The binder covered a mostly helical face of a pectinesterase inhibitor domain-containing protein from asterids. Small, uncharged side chains lined the middle of that face, with a tryptophan toward one end and a cluster of acidic residues and an arginine along one side. The binder, a 93-residue miniprotein, met it mainly through its third and fourth helices.

Target sequence: MTALSVSVKRAESTEAFVAKLTKFHGLKPRERSALKDCLEEVSDSVDRLSKSVRELKKMGRARGPEFAWHMSNLQTWVSAALTDESTCMDGFAGRAVNGRIKTSIRARMTNVAQVTSNALALCNKFAGQY

Starting binder: SKSKDEVIKEEVEKLVEEAVEEIKKKDPERAKQLNKLRLEVLKEALVKVVRRGLKTGDAELAVERIVEYAARFGVPVEDVELVKKVLERVEKA

The two are predicted to dock like this:
Amino acid sequence: MTALSVSVKRAESTEAFVAKLTKFHGLKPRERSALKDCLEEVSDSVDRLSKSVRELKKMGRARGPEFAWHMSNLQTWVSAALTDESTCMDGFAGRAVNGRIKTSIRARMTNVAQVTSNALALCNKFAGQY
Amino acid sequence: SKSKDEVIKEEVEKLVEEAVEEIKKKDPERAKQLNKLRLEVLKEALVKVVRRGLKTGDAELAVERIVEYAARFGVPVEDVELVKKVLERVEKA
Repeated sequence: MTALSVSVKRAESTEAFVAKLTKFHGLKPRERSALKDCLEEVSDSVDRLSKSVRELKKMGRARGPEFAWHMSNLQTWVSAALTDESTCMDGFAGRAVNGRIKTSIRARMTNVAQVTSNALALCNKFAGQY
Repeated sequence: SKSKDEVIKEEVEKLVEEAVEEIKKKDPERAKQLNKLRLEVLKEALVKVVRRGLKTGDAELAVERIVEYAARFGVPVEDVELVKKVLERVEKA
């Protein structure tokens, strides 16, 4: 299991969690808006991380310029996923959403970002060997 | 008339083009190696940052994220004052 594949699974789990939260009837309007915005960001992150896994697989069979091209695309998709994750967390900054919702989302998103950042670092080391 | 979203996209395009021009001046070989996908995806990310900054009113955070994300993509935006002016123009549109 590659580190990028772990990132995909963690992002998918988080997406499902956020989707369930958006369906709670007791949400304040600002909480609902922040959760819907974050769901969009996490969904984008899942898609982009999935694309990065696809690029990694292609790199395993590529040589020379083709390898560099796939590595660049992988770096692009992982970097974009990290921006999606940060943007979701930024939406919960301040007093818009309070308490358990904010804490739960931040914990999950922080974990996804950490695993994703570690995966990118490993990919960069791999590229440096070639 | 021109929508606020269209203004956001235009301003982000200009910002990224300026950053690429600075790379061309300083390191022409690196500029040749920037691929189209990377630039397009960066623009998408920055549009999201600007939209969020307008929605929340937190221009300072938006500036920080624009600088951070551009650097992460290898397309650093060195002129922070330009970024601030972009956000002002978008807000007034």

All structures and outcomes here were computed, so every statement about binding is a prediction rather than a measurement. Each trial was built on and compared with the parent, meaning the best design up to that point. Swaps were always in the binder.

## Trial 1: position 48

Arginine in place of Lys48 ranked worse. On helix 3, the lysine had formed salt bridges with the target's Glu41, Asp44 and Asp84 while lying near the target's Arg48. Arginine kept the same partners and the same like-charged neighbor, so the contacts did not explain the drop. Its broader head may have fitted less comfortably among these charges. Lysine stayed.

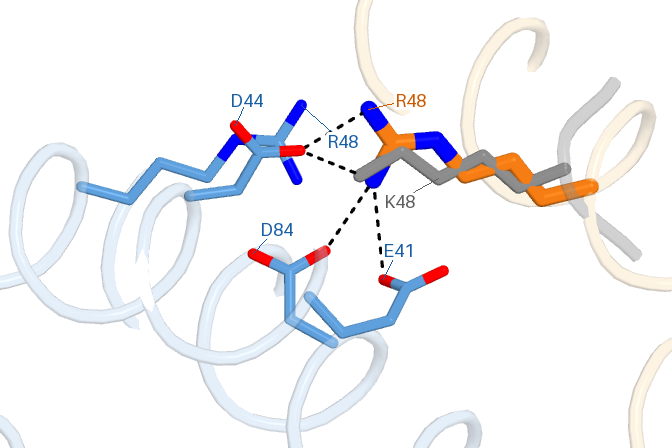
Arginine in place of Lys48, with the old side chain gray, the new one orange, and the target's Glu41, Asp44, Arg48 and Asp84 blue. Throughout, dashed lines are the polar contacts of just the one model drawn; the text counts only contacts that most of the models share.

## Trial 2: positions 35 and 65

Glutamine in place of Asn35, together with tyrosine in place of Arg65, was predicted to bind far worse. Loop residue 35 traded a hydrogen bond to the target's Ser72 for contact with the target's Trp69. On helix 4, tyrosine lay against the target's Asp90 and hydrogen-bonded to it, but could not reproduce the arginine's salt bridge. The binder's Leu61 also lost hold of that aspartate. Removing the charge pair was a plausible cause, though neither swap was tested alone. Both were dropped.

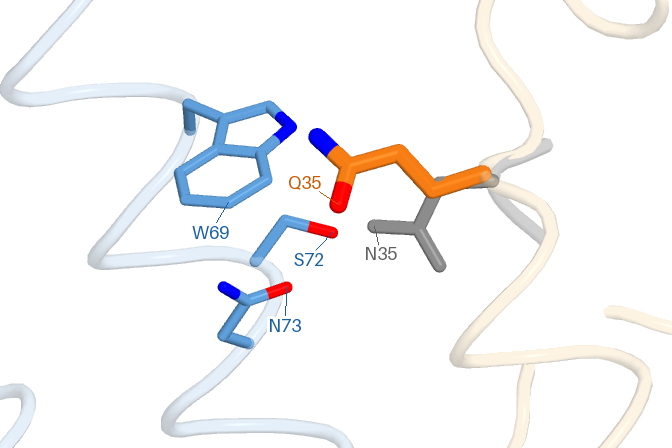
Glutamine in place of Asn35, beside the target's Trp69, Ser72 and Asn73.

## Trial 3: position 45

With glutamine in place of Ala45, the design ranked better. The alanine, on helix 3, had simply rested against the target's Thr83. Glutamine reached farther, lying against the target's Ala80 and hydrogen-bonding to its Arg48, Thr83 and Asp84. An amide can both donate and accept hydrogen bonds, which probably suited a spot bordered by opposite charges. The binder's Tyr69 also gained bonds to the target's Ser86 and the backbone of Thr87, while the binder's Lys55 lost its bond to the target's Ser33. This design became the parent.

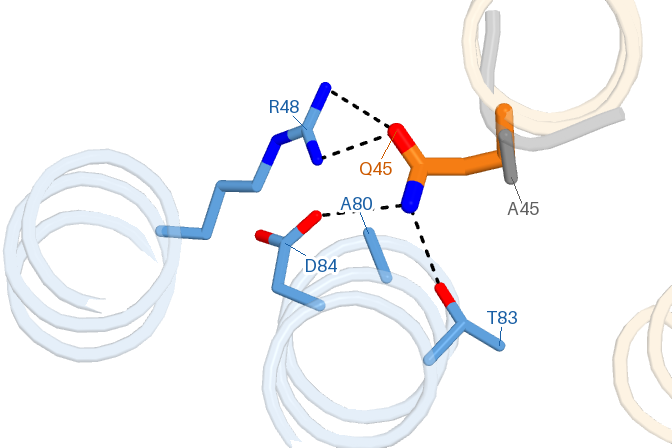
Glutamine in place of Ala45, among the target's Arg48, Ala80, Thr83 and Asp84.

## Trial 4: positions 69 and 73

Asparagine in place of Tyr69 and serine in place of Phe73 made the design far less likely to bind, by the model. Both rings had projected from helix 4, the tyrosine contacting the target's Thr83, Ser86 and Thr87, and the phenylalanine covering its Ser79 and Ala80. With the smaller residues, the binder settled into a shifted pose. Asn69 met the target's Ser79, Leu82 and Thr83, and Ser73 met its Gln75 and Ser79. The new hydrogen bonds apparently could not make up for the lost aromatic surface, and the parent was kept.

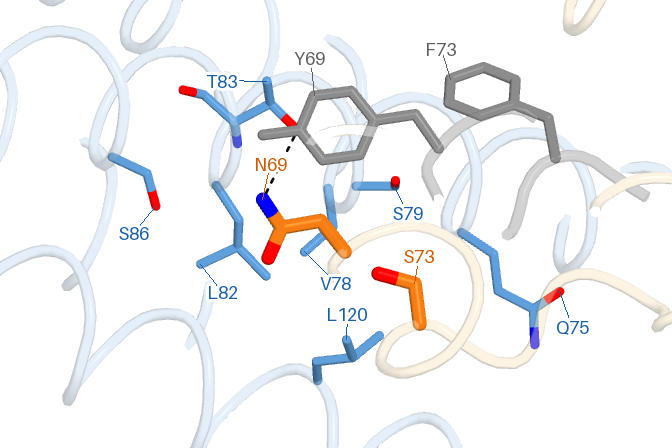
Asparagine in place of Tyr69 and serine in place of Phe73, with the old binder laid onto the new pose, near the target's Gln75, Ser79, Leu82, Thr83 and Ser86.

## Trial 5: positions 35 and 52

Threonine in place of Asn35 plus leucine in place of Arg52 was computed to be favorable. Threonine gave up hydrogen bonds to the target's Ser72 and Asn73 and only grazed the surface. On helix 3, the arginine had touched the target's Thr87 and formed salt bridges with its Asp37 and Glu41, whereas leucine lay over its Asp90 and Gly91. Glycine leaves room for a nonpolar side chain to approach a helix closely, and exposed salt bridges often contribute little. The binder's Gln45 also gained a bond to the backbone of the target's Ala80. Credit could not be divided between the swaps, and both passed into the new parent.

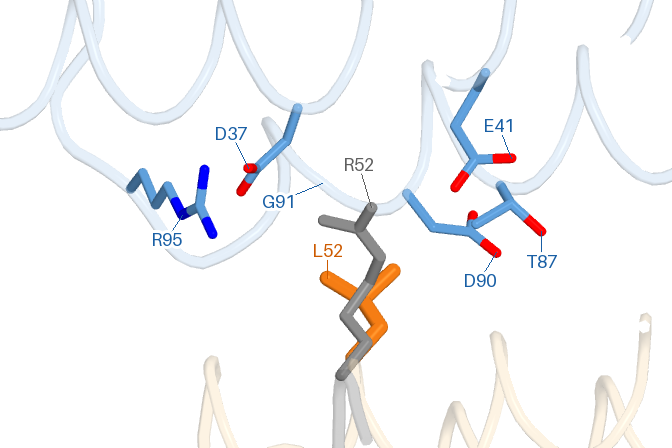
Leucine in place of Arg52, shown with the target's Asp37, Glu41, Thr87, Asp90 and Gly91.

## Trial 6: positions 48 and 69

Glutamate in place of Lys48, combined with serine in place of Tyr69, ranked far worse. The charge reversal erased the lysine's salt bridges and set an acid beside the target's Glu41. Serine bonded to the target's Thr83 but lost the tyrosine's contacts with Ser86 and Thr87. The salt bridge from the binder's Glu44 to the target's Arg48 also disappeared. Repulsion, lost packing or both could have been responsible, and neither swap was retained.

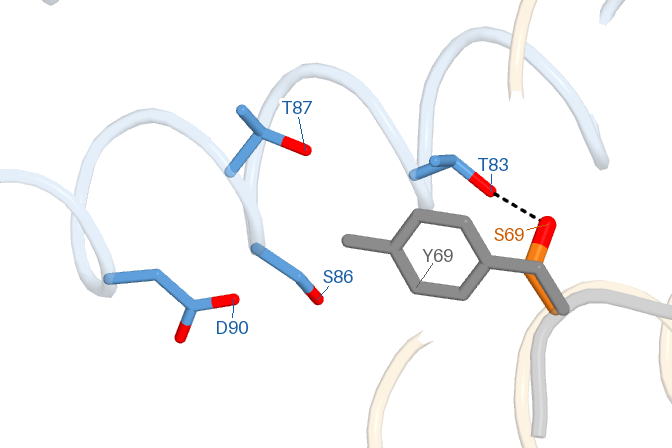
Serine in place of Tyr69, facing the target's Thr83, Ser86, Thr87 and Asp90.

## Trial 7: position 72

Leucine in place of Arg72 was predicted to be tolerated, with the ranking about unchanged. The arginine, on helix 4, had leaned against the target's Ser79 and Leu82 without forming a salt bridge. Leucine kept only the Ser79 contact, which suggested that neither the charge nor the reach to Leu82 mattered much. With no gain, the parent stood.

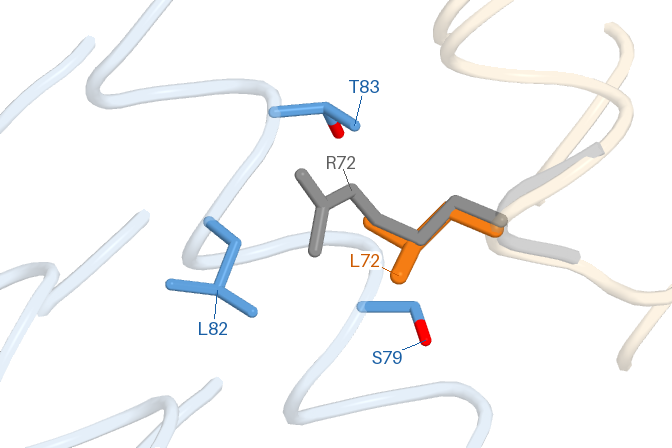
Leucine in place of Arg72, near the target's Ser79, Leu82 and Thr83.

## Trial 8: positions 45 and 73

Leucine in place of Gln45 and valine in place of Phe73 were predicted to be highly damaging together. Leucine fitted against the target's Ala80 and Thr83, but its hydrocarbon side chain could not maintain the glutamine's hydrogen bonds. The short, branched valine lost the target's Ala80 and scarcely reached Ser79. Polar pairing and close packing had been removed at once, so their separate costs were unknown. The pair was discarded.

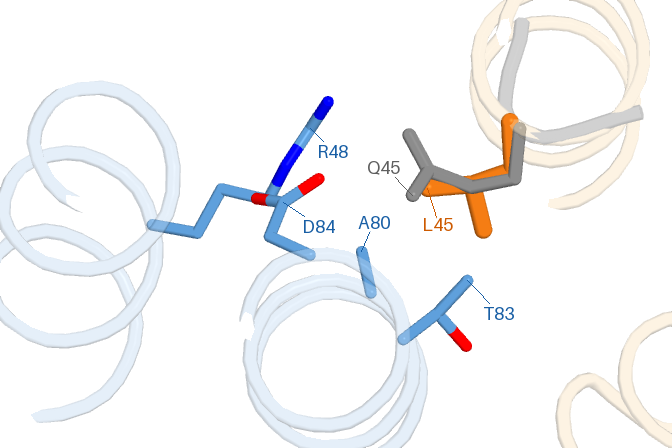
Leucine in place of Gln45, among the target's Arg48, Ala80, Thr83 and Asp84.

## Trial 9: positions 37 and 73

The design with alanine in place of Leu37 and tryptophan in place of Phe73 ranked far worse. The leucine, on helix 3, had nestled against the target's Asn73, Thr76 and Trp77, while alanine made no lasting contact. Tryptophan still covered the target's Ser79 and Ala80 and extended to Thr76, but the binder's Gln45 lost its bonds to the target's Arg48 and the Ala80 backbone. A gap at one position or crowding at the other could have explained the result. The parent remained.

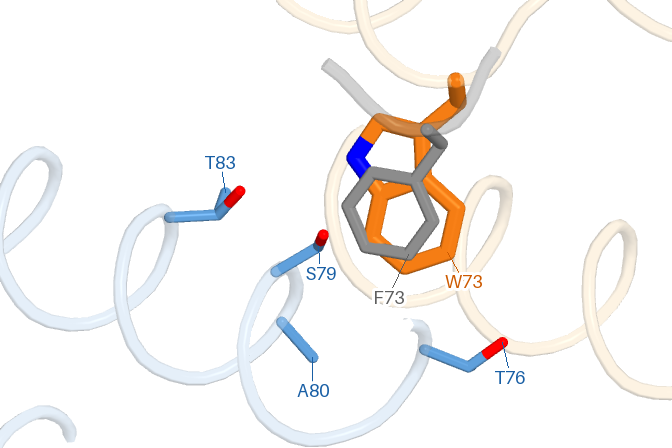
Tryptophan in place of Phe73, over the target's Thr76, Ser79, Ala80 and Thr83.

## Trial 10: position 73

On its own, tryptophan in place of Phe73 was predicted to bind far worse. It again added the target's Thr76 to its contacts, but the binder's Gln45 no longer rested on the target's Ala80, and the binder's Tyr69 lost bonds to the target's Ser86 and the Thr83 backbone. The larger ring probably disturbed the seating of its neighbors, and it was not kept. Since this swap alone caused a large drop, the previous trial could not establish what Leu37 was worth.

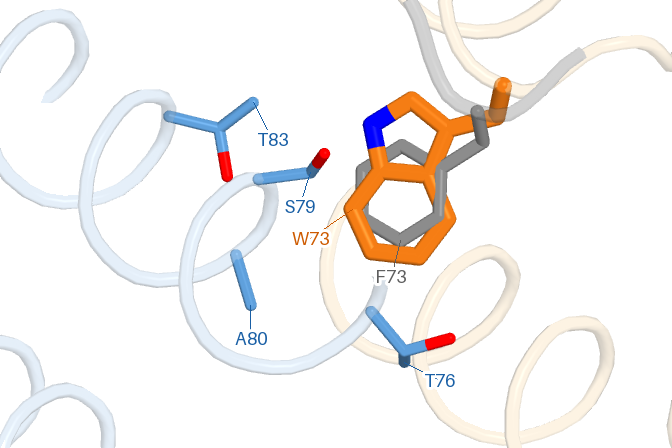
Tryptophan in place of Phe73, with the target's Thr76, Ser79, Ala80 and Thr83.

## Trial 11: positions 44 and 48

Arginine in place of Glu44, with asparagine in place of Lys48, was computed to be strongly unfavorable. At position 44 on helix 3, a salt bridge with the target's Arg48 became a meeting of positive charges. The shorter, neutral asparagine lost the lysine's salt bridges and only brushed the target's Glu41. The parent had offered an opposite charge to both the acids and the base here, and losing that match probably drove the decline. Neither swap went forward.

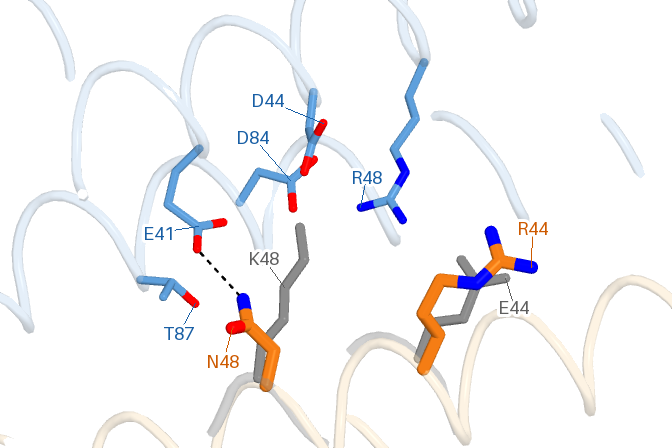
Asparagine in place of Lys48 and arginine in place of Glu44, opposite the target's Glu41, Asp44, Arg48 and Asp84.

## Trial 12: position 73

Methionine in place of Phe73 ranked worse, though the drop was smaller than with tryptophan. It kept contact with the target's Ser79 and Ala80 and reached Thr76, while the binder's Gln45 lost its bonds to the target's Arg48 and the Ala80 backbone. A flexible nonpolar chain seemed to be only a partial substitute for the flat phenyl ring. Phenylalanine stayed.

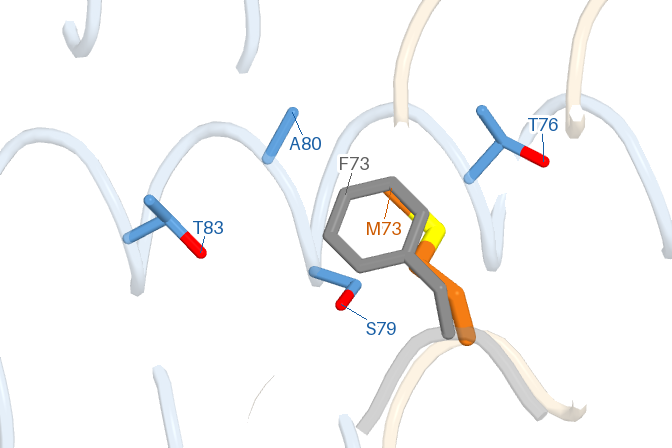
Methionine in place of Phe73, against the target's Thr76, Ser79, Ala80 and Thr83.

## Trial 13: position 73

By the model, asparagine in place of Phe73 left the design far less likely to bind. It hydrogen-bonded to the target's Ser79 but no longer covered Ala80, and the binder's Gln45 lost the same bonds as with methionine. Although the site included a serine, it appeared to favor a well-fitted nonpolar surface over a polar partner. The swap was set aside.

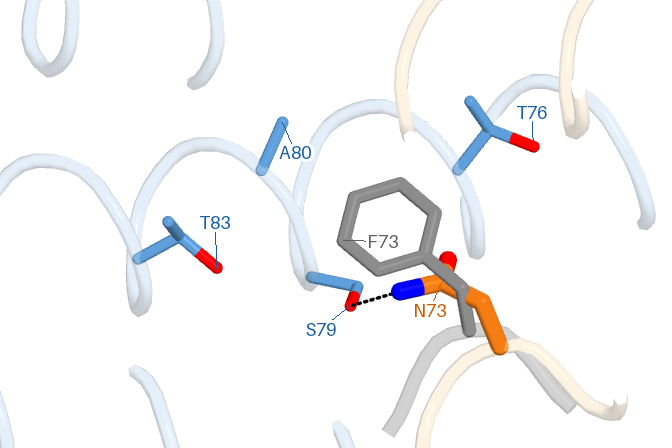
Asparagine in place of Phe73, near the target's Thr76, Ser79, Ala80 and Thr83.

## Trial 14: position 72

Lysine in place of Arg72 ranked about the same. It stayed against the target's Ser79 and exchanged contact with Leu82 for Thr83. Arginine, leucine and lysine had now performed alike, suggesting that this position asked for little beyond some contact with Ser79. The parent kept its arginine.

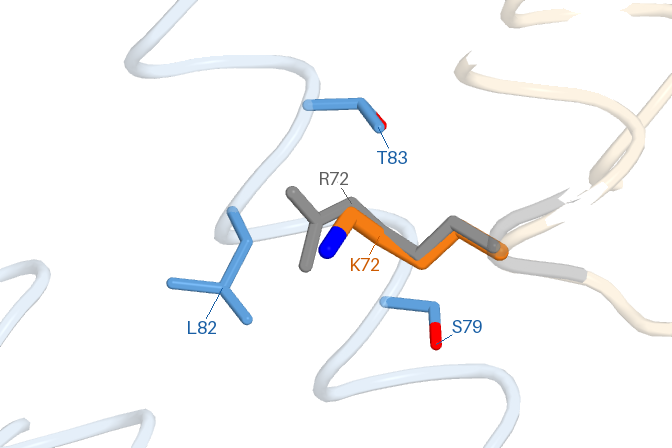
Lysine in place of Arg72, beside the target's Ser79, Leu82 and Thr83.

## Trial 15: position 38

Glutamine in place of Arg38 was predicted to bind about as well as the parent. The arginine, on helix 3, had hydrogen-bonded to the target's Gln75 and Thr76, whereas glutamine made only glancing contact with Thr76. Those bonds evidently added little, perhaps because water could satisfy the same groups. The parent was unchanged.

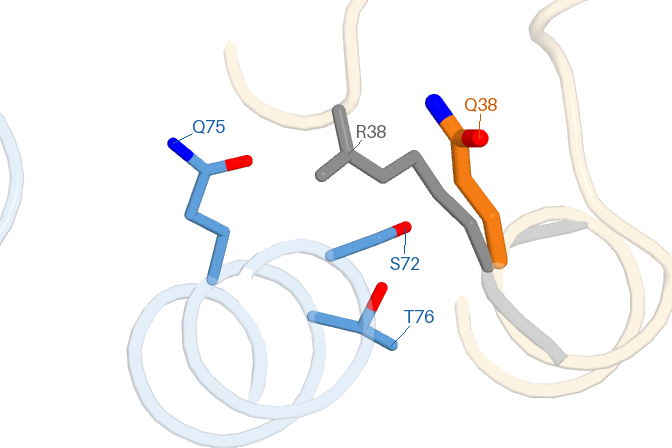
Glutamine in place of Arg38, near the target's Ser72, Gln75 and Thr76.

## Trial 16: positions 72 and 73

Leucine in place of Arg72 alongside asparagine in place of Phe73 ranked far worse. Leucine only skimmed the target's Ser79, Thr83 and Leu120. Asparagine again bonded to the target's Ser79 and left Ala80 uncovered, and the binder's Gln45 and Tyr69 both lost hydrogen bonds. Separately, the leucine had been neutral and the asparagine strongly unfavorable, so the change at position 73 was the likely cause. Neither was adopted.

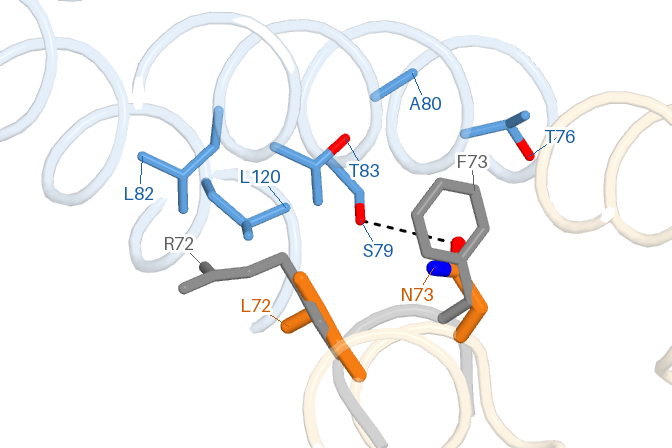
Leucine in place of Arg72 and asparagine in place of Phe73, with the target's Thr76, Ser79, Ala80, Leu82, Thr83 and Leu120.

## The resulting design

The best design came from trial 5 and carried threonine in place of Asn35, glutamine in place of Ala45 and leucine in place of Arg52. It ranked far better than the start, and its interface was predicted with confidence.

Final binder: SKSKDEVIKEEVEKLVEEAVEEIKKKDPERAKQLTKLRLEVLKEQLVKVVRLGLKTGDAELAVERIVEYAARFGVPVEDVELVKKVLERVEKA

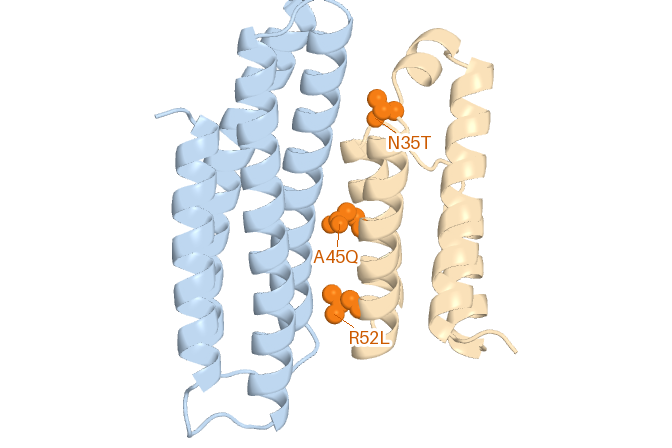
The whole final complex, with the target pale blue, the binder pale orange, and side chains that differ from the start as orange spheres.

At the center of this face, the predictions favored phenylalanine at binder position 73, over the target's Ser79 and Ala80, and glutamine at 45, linking the target's Arg48, Thr83 and Asp84. They also supported lysine at 48, facing the target's acidic cluster.

Evidence from paired swaps was less direct, but favored the binder's Glu44 opposite the target's Arg48, Tyr69 along the target's Thr83, Ser86 and Thr87, and Arg65 beside the target's Asp90. Leucine at 52, over the target's Gly91, was favorable in combination with threonine at 35. The binder's Leu37 and Val41 supplied nonpolar contact with the target's Thr76 and Trp77, though their individual value was untested. Binder positions 38 and 72 accepted the alternatives tried.

The changes to avoid, by these predictions, were larger, more flexible or small polar replacements for the binder's Phe73, and even the conservative arginine in place of Lys48. Designs that shrank the binder's Tyr69, made position 45 a leucine, or reversed the charge at 44 or 48 also ranked far worse, although each carried a second swap.